# Side-chain replacements in a minibinder against a Cyanophyceae ester cyclase

The target was an ester cyclase from Cyanophyceae.

Target sequence: MFYDLLTVQNRALVLRFYKAFDDRHLQTGLSLLSPDLVAHMAGIEKPLTQSEFAALGTQVYNAFPDGRHHFSQTVARKDKVTTCGIFTGTHLGSFKGIPATGKNVSFSIMHIDRVSHSKIVEHWGLGDSLSMLQQLGIKVVPGPNVLIKMGLKAGKTLTDDTFERLRSITQPDHYPQLPEY

Starting binder sequence: DELFDVEPSATADGYSLAFLDKEDGNHFTVEFESEKVFYSILNALRDGDKEFFTPFAQFFKSFVELNDVN

In silico complex, binder last:
Amino acid sequence: MFYDLLTVQNRALVLRFYKAFDDRHLQTGLSLLSPDLVAHMAGIEKPLTQSEFAALGTQVYNAFPDGRHHFSQTVARKDKVTTCGIFTGTHLGSFKGIPATGKNVSFSIMHIDRVSHSKIVEHWGLGDSLSMLQQLGIKVVPGPNVLIKMGLKAGKTLTDDTFERLRSITQPDHYPQLPEY
Amino acid sequence: DELFDVEPSATADGYSLAFLDKEDGNHFTVEFESEKVFYSILNALRDGDKEFFTPFAQFFKSFVELNDVN
């Protein structure tokens, strides 16, 4: 396989971007993103702007303060760089409303970054988010959907009774009040 | 006004939140291994924090759409 100077430079630029974020050098990482960045994240229908993409990164590193990318494959060709590997971290901060679990995560990640004029101008990101959630002790399932739909069709709705039953479960007389988060 | 209805469950079999998306009728359930995590989320829902509830429900709904197609 042959390399030209541009593909070598693009590869180095993209790897510097991930290292800058992993090292919490946010300003350095932002300087490698085009102001007109378009970021396509798996599971998010509308592409993210540069500021939205950076905010997503901040949320991830707040949740995983020791979070880090470990790339096993890096392929640069023409104006694109593909990175594949794992992301590791310890869940020590809130993430998407999930309070810190203290659990370690290690899940697969893949990215394509398009480079133009020494900036990342387009990004495609994919992470094994289901594996991550399972490692945090969280599982998303469709099975109970049938029971909820059957209850709604039978004229039942989720009501104040549901919250009253929940209240009796969550505040037993013999337990202290739960801390707020 | 609310985009989702929710039914919590805490039994010997586990801890879960069952969601109904009122807009498209999709149902999904989030199961929690940790009692502490479950009750922390439940307290936030009980306190009526809409800034917490909507992003939380929308995040987990995205996994149902991916699974439902296949």

All structures and binding effects described here came from computation rather than measurement.

## Valine 37 to serine

With binder valine 37 changed to serine, binding was expected to decrease relative to the starting design. Val37, in the first helix, had rested against target Pro99, whereas the serine variant could not be placed reliably. A small hydroxyl side chain was probably a poor partner for the nonpolar proline ring. Valine stayed.

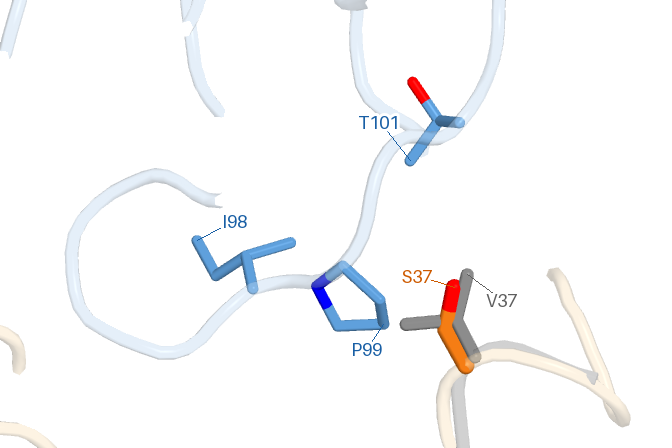
Valine 37 to serine, overlaid on the earlier pose, with the old side chain gray, the new one orange, and target Ile98, Pro99 and Thr101 blue. The close-ups each come from a single predicted structure, whose polar contacts are dashed; only those that persist from model to model count as bonds in the text.

## Phenylalanine 60 to methionine

The predicted interaction benefited from replacing phenylalanine 60 with methionine. The binder shifted, but this second-helix position still met target Ile98, Leu133, Ile138 and Val140. A flexible chain may have fitted that hydrophobic patch more comfortably than a rigid ring. This variant became the running best.

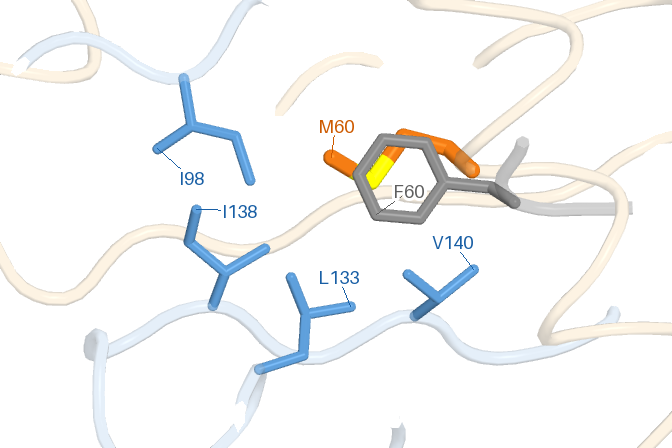
Phenylalanine 60 to methionine beside target Ile98, Leu133, Ile138 and Val140.

## Leucine 20 to phenylalanine and phenylalanine 56 to leucine

Changing leucine 20 to phenylalanine and phenylalanine 56 to leucine seemed to hurt modelled binding. Binder Leu20, on the second strand, had no consistent target partner, while Phe56 in the second helix lay against target Gly97. The variant's placement was uncertain, so the contacts could not say which replacement was costly. Neither was kept.

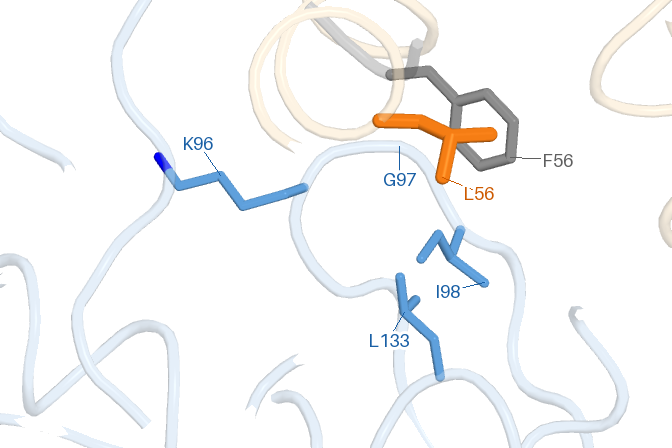
Phenylalanine 56 to leucine near target Lys96, Gly97, Ile98 and Leu133.

## Phenylalanine 28 to tyrosine

With phenylalanine 28 changed to tyrosine, binding was expected to stay about level with the running best. Either ring, on the binder's third strand, only grazed target Val140 through Gly143. The binder moved and its Asn67 gained a hydrogen bond to the target's Val140 backbone, without evident advantage. Phenylalanine remained.

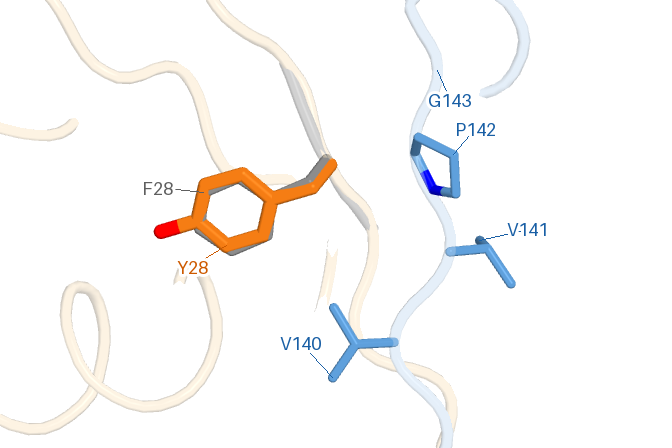
Phenylalanine 28 to tyrosine along target Val140 through Gly143, with the old binder superposed on the new pose.

## Glutamate 33 to aspartate and phenylalanine 63 to tyrosine

The computed interaction suffered on changing glutamate 33 to aspartate and phenylalanine 63 to tyrosine. The binder's loop residue Glu33 had formed a salt bridge with target Lys103 and a backbone hydrogen bond with Gly137. Its second-helix Phe63 had nestled among target Ser129, Leu130, Leu133 and Val140.

No dependable pose emerged, and the pair was dropped. The shorter acid might have struggled to reach the lysine, or the added hydroxyl might have been buried without a partner.

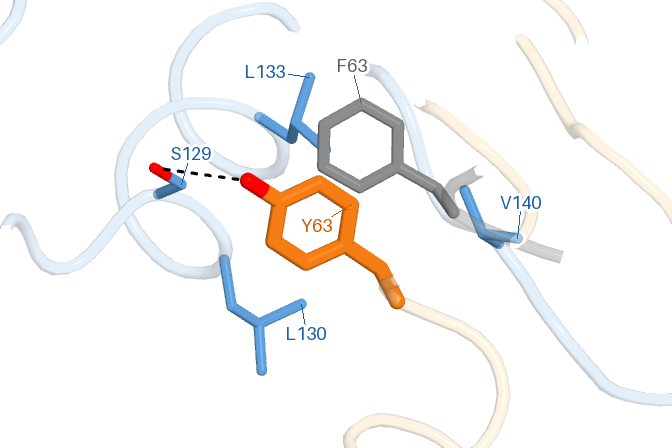
Phenylalanine 63 to tyrosine among target Ser129, Leu130, Leu133 and Val140.

## Leucine 20 to methionine and valine 30 to aspartate

Leucine 20 to methionine with valine 30 to aspartate appeared to hurt predicted binding badly. Binder Leu20 had lacked a lasting contact, and third-strand Val30 had only brushed target Ile138, Lys139 and Val140. The variant found no convincing position and was set aside. Aspartate, charged and a poor strand former, may have disrupted the pairing of this strand with the target, though it was never tested alone.

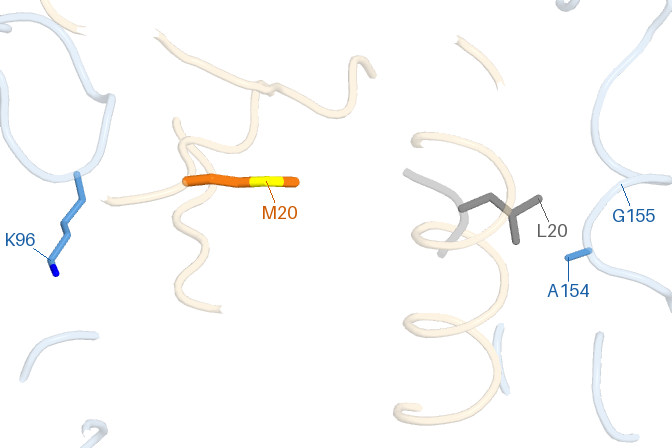
Leucine 20 to methionine, overlaid on the earlier pose, with target Lys96, Ala154 and Gly155.

## Methionine 60 to isoleucine

Once methionine 60 became isoleucine, binding was expected to fall below the running best. Methionine had reached target Ile98, Leu133, Ile138 and Val140; isoleucine retained only Val140. The binder also shifted, parting its His27 from target Pro144. Hydrophobicity alone was apparently insufficient here, since the long, unbranched methionine outranked both a ring and a branched chain. It stayed.

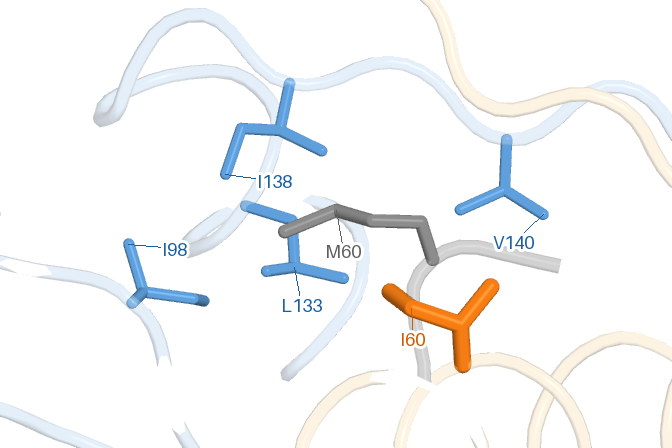
Methionine 60 to isoleucine beside target Ile98, Leu133, Ile138 and Val140.

## Histidine 27 to aspartate

The modelled interaction benefited greatly from replacing histidine 27 with aspartate. On the third strand, histidine had leaned on target Gly143, Pro144 and Ile148, with a backbone hydrogen bond to Gly143. In a shifted pose, aspartate kept that bond, lay against Gly143 and Asn145, and hydrogen-bonded to the target backbone at Asn145 and Val146.

Those residues sat at the start of a helix, where exposed backbone amides suit a carboxylate, so aspartate probably acted as a helix cap. Nearby, binder Asp24 and Gly25 gained backbone hydrogen bonds to target Lys149 and Asn145, respectively, and binder Asn26 met target Val146. The replacement was carried forward.

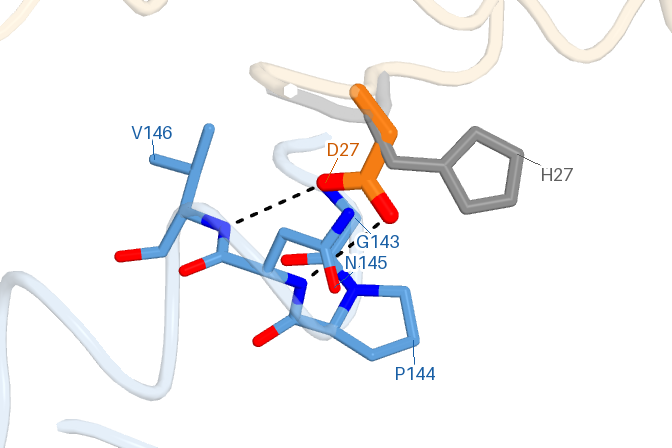
Histidine 27 to aspartate beside target Gly143 through Val146, with the old binder superposed on the new pose.

## Phenylalanine 52 to isoleucine

Phenylalanine 52 to isoleucine seemed to help computed binding and joined the running best. Both side chains, in the second helix, touched target Gly97. Binder Phe59 gained target Phe95, while binder Ile41, Phe56 and Met60 lost their packing against target Pro99, Gly97 and Ile98, respectively. These mixed changes did not readily explain the gain.

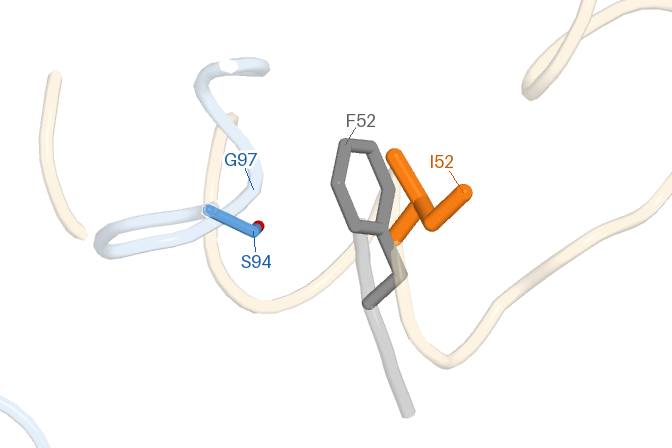
Phenylalanine 52 to isoleucine near target Ser94 and Gly97.

## Phenylalanine 28 to serine and proline 55 to aspartate

After changing phenylalanine 28 to serine and proline 55 to aspartate, binding was expected to drop sharply. Binder Phe28 had by then settled against target Val140, while second-helix Pro55 skimmed target Lys96. The variant had no trustworthy pose and was discarded. Because tyrosine had been tolerated at position 28, losing the ring was a plausible cause, but the aspartate could also have been responsible.

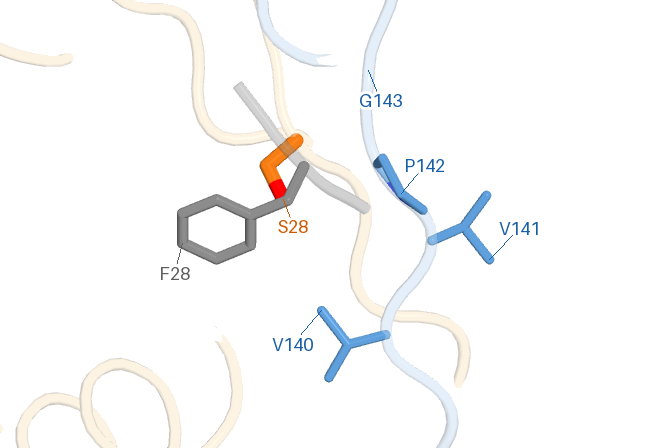
Phenylalanine 28 to serine, overlaid on the earlier pose, along target Val140 through Gly143.

## Valine 69 to leucine

The predicted interaction suffered when valine 69 became leucine. At the end of the second helix, valine had made no persistent contact, whereas leucine reached target Lys149 and Met150. The added packing left the decline unexplained, and valine was retained.

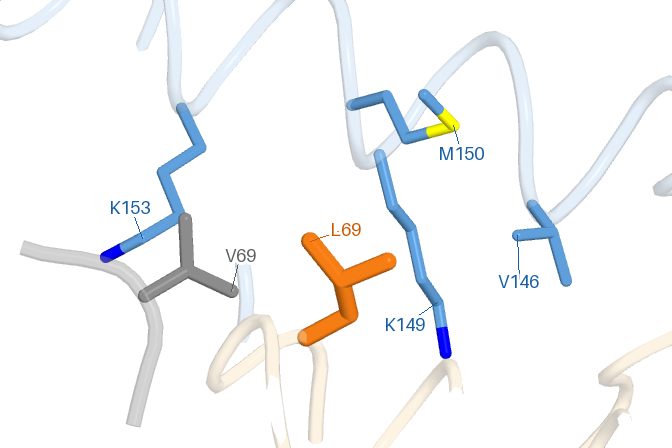
Valine 69 to leucine near target Val146, Lys149, Met150 and Lys153, with the old binder superposed on the new pose.

## Phenylalanine 63 to valine and aspartate 68 to phenylalanine

Phenylalanine 63 to valine with aspartate 68 to phenylalanine appeared to help modelled binding. The smaller binder Val63 kept target Leu130 and Leu133 but gave up Ser129 and Val140. Farther along the helix, where aspartate had only glanced off target Lys153, the new ring engaged target Leu130, Pro142 and Met150.

Binder Phe59 picked up target Ser129 and Leu133, and binder Ser62 met target Gly43. Meanwhile, binder Phe28 and Met60 eased off target Val140, and binder Val64 left target Pro142. Moving aromatic bulk along the helix may have covered this nonpolar surface better, though neither replacement could be credited alone. Both were kept.

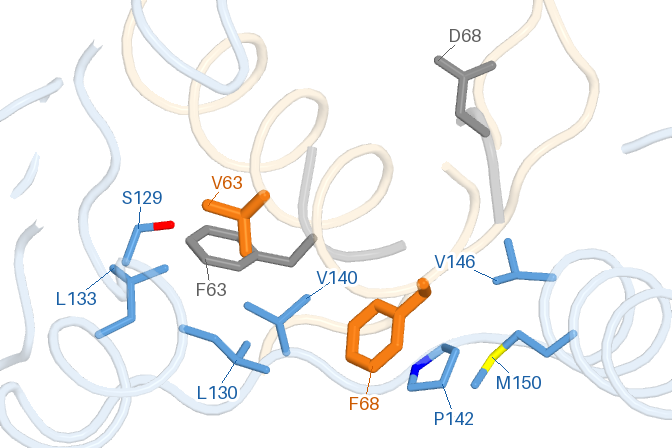
Phenylalanine 63 to valine and aspartate 68 to phenylalanine, with target residues including Leu130, Leu133, Pro142 and Met150.

## Glutamate 31 to tryptophan and phenylalanine 56 to leucine

With glutamate 31 changed to tryptophan and phenylalanine 56 to leucine, binding was expected to decrease relative to the running best. Third-strand position 31 preserved its backbone hydrogen bond with target Lys139, and position 56 still bonded to the target's Lys96 backbone and touched Ile98. Target Pro99 exchanged binder Ser40 for Ile41. So little change offered no clear explanation. Both variants containing Leu56 had fared worse, but neither isolated it. The pair was dropped.

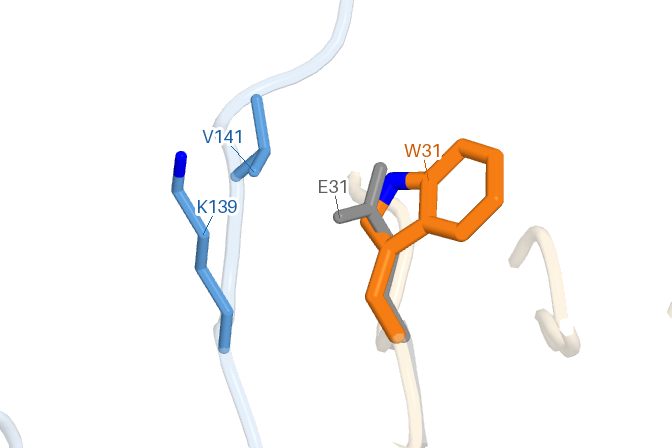
Glutamate 31 to tryptophan beside target Lys139 and Val141.

## Phenylalanine 28 to tyrosine in the updated binder

The computed interaction was essentially unaffected when phenylalanine 28 became tyrosine in this background. Both rings made only marginal contact with target Val140 through Gly143, suggesting that the hydroxyl had little to contribute. The running best stood.

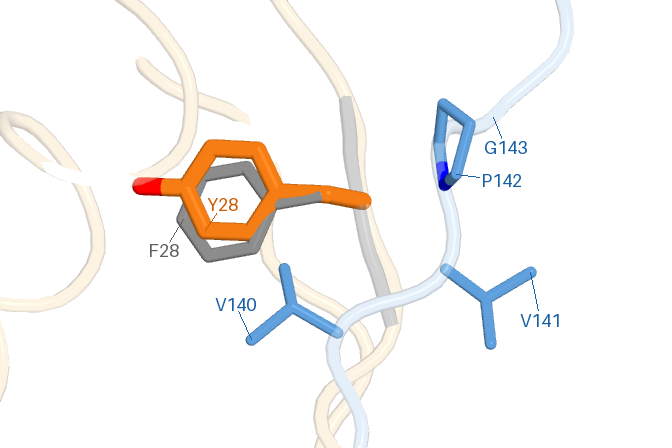
Phenylalanine 28 to tyrosine alongside target Val140 through Gly143.

## Asparagine 70 to valine

Asparagine 70 to valine seemed neutral for predicted binding. The binder's terminal asparagine had lightly brushed target Lys153 and Tyr181, and valine found no regular partner, so there was probably little to lose. Asparagine stayed.

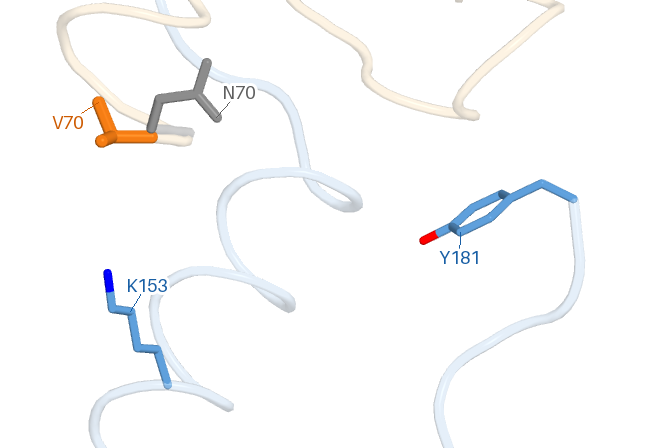
Asparagine 70 to valine with target Lys153 and Tyr181.

## The overall best and what the predictions favored

The best design carried Asp27, Ile52, Met60, Val63 and Phe68. It ranked far above the start in predicted binding, with a confidently modelled interface.

Final binder sequence: DELFDVEPSATADGYSLAFLDKEDGNDFTVEFESEKVFYSILNALRDGDKEIFTPFAQFMKSVVELNFVN

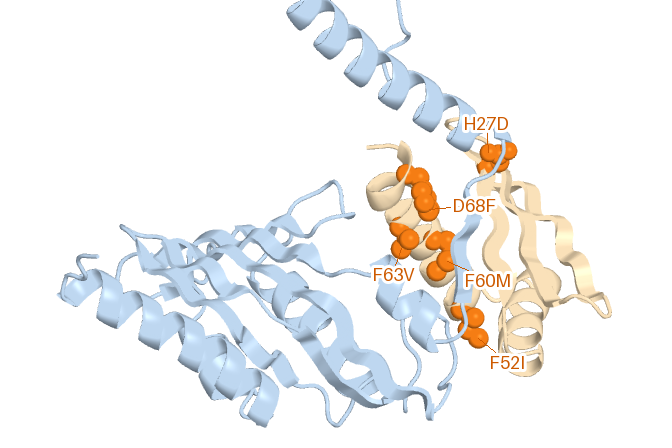
The whole final complex, with the target pale blue, the binder pale orange, and side chains differing from the start as orange spheres.

The predictions favored a binder strand whose backbone at positions 27, 29 and 31 paired with target Gly143, Val141 and Lys139. An acid sat at each end: binder Asp27 apparently capped the target helix at Asn145 and Val146, while binder Glu33 bridged to target Lys103.

They also favored nonpolar helical faces, with binder Val37, Ile52 and Phe56 against the target loop from Gly97 to Pro99, and binder Phe59, Met60, Val63 and Phe68 around target Leu130 and Leu133. Flexible methionine did best at binder position 60, isoleucine outranked phenylalanine at 52, and Val63 and Phe68 were supported only as a pair. Position 28 accepted either phenylalanine or tyrosine.

On the binder, the predictions argued against serine at 37, isoleucine at 60 and leucine at 69. Less certainly, because these came in paired replacements, they discouraged putting a charge at 30, removing the ring at 28 or 56, shortening the acid at 33, or adding a hydroxyl at 63.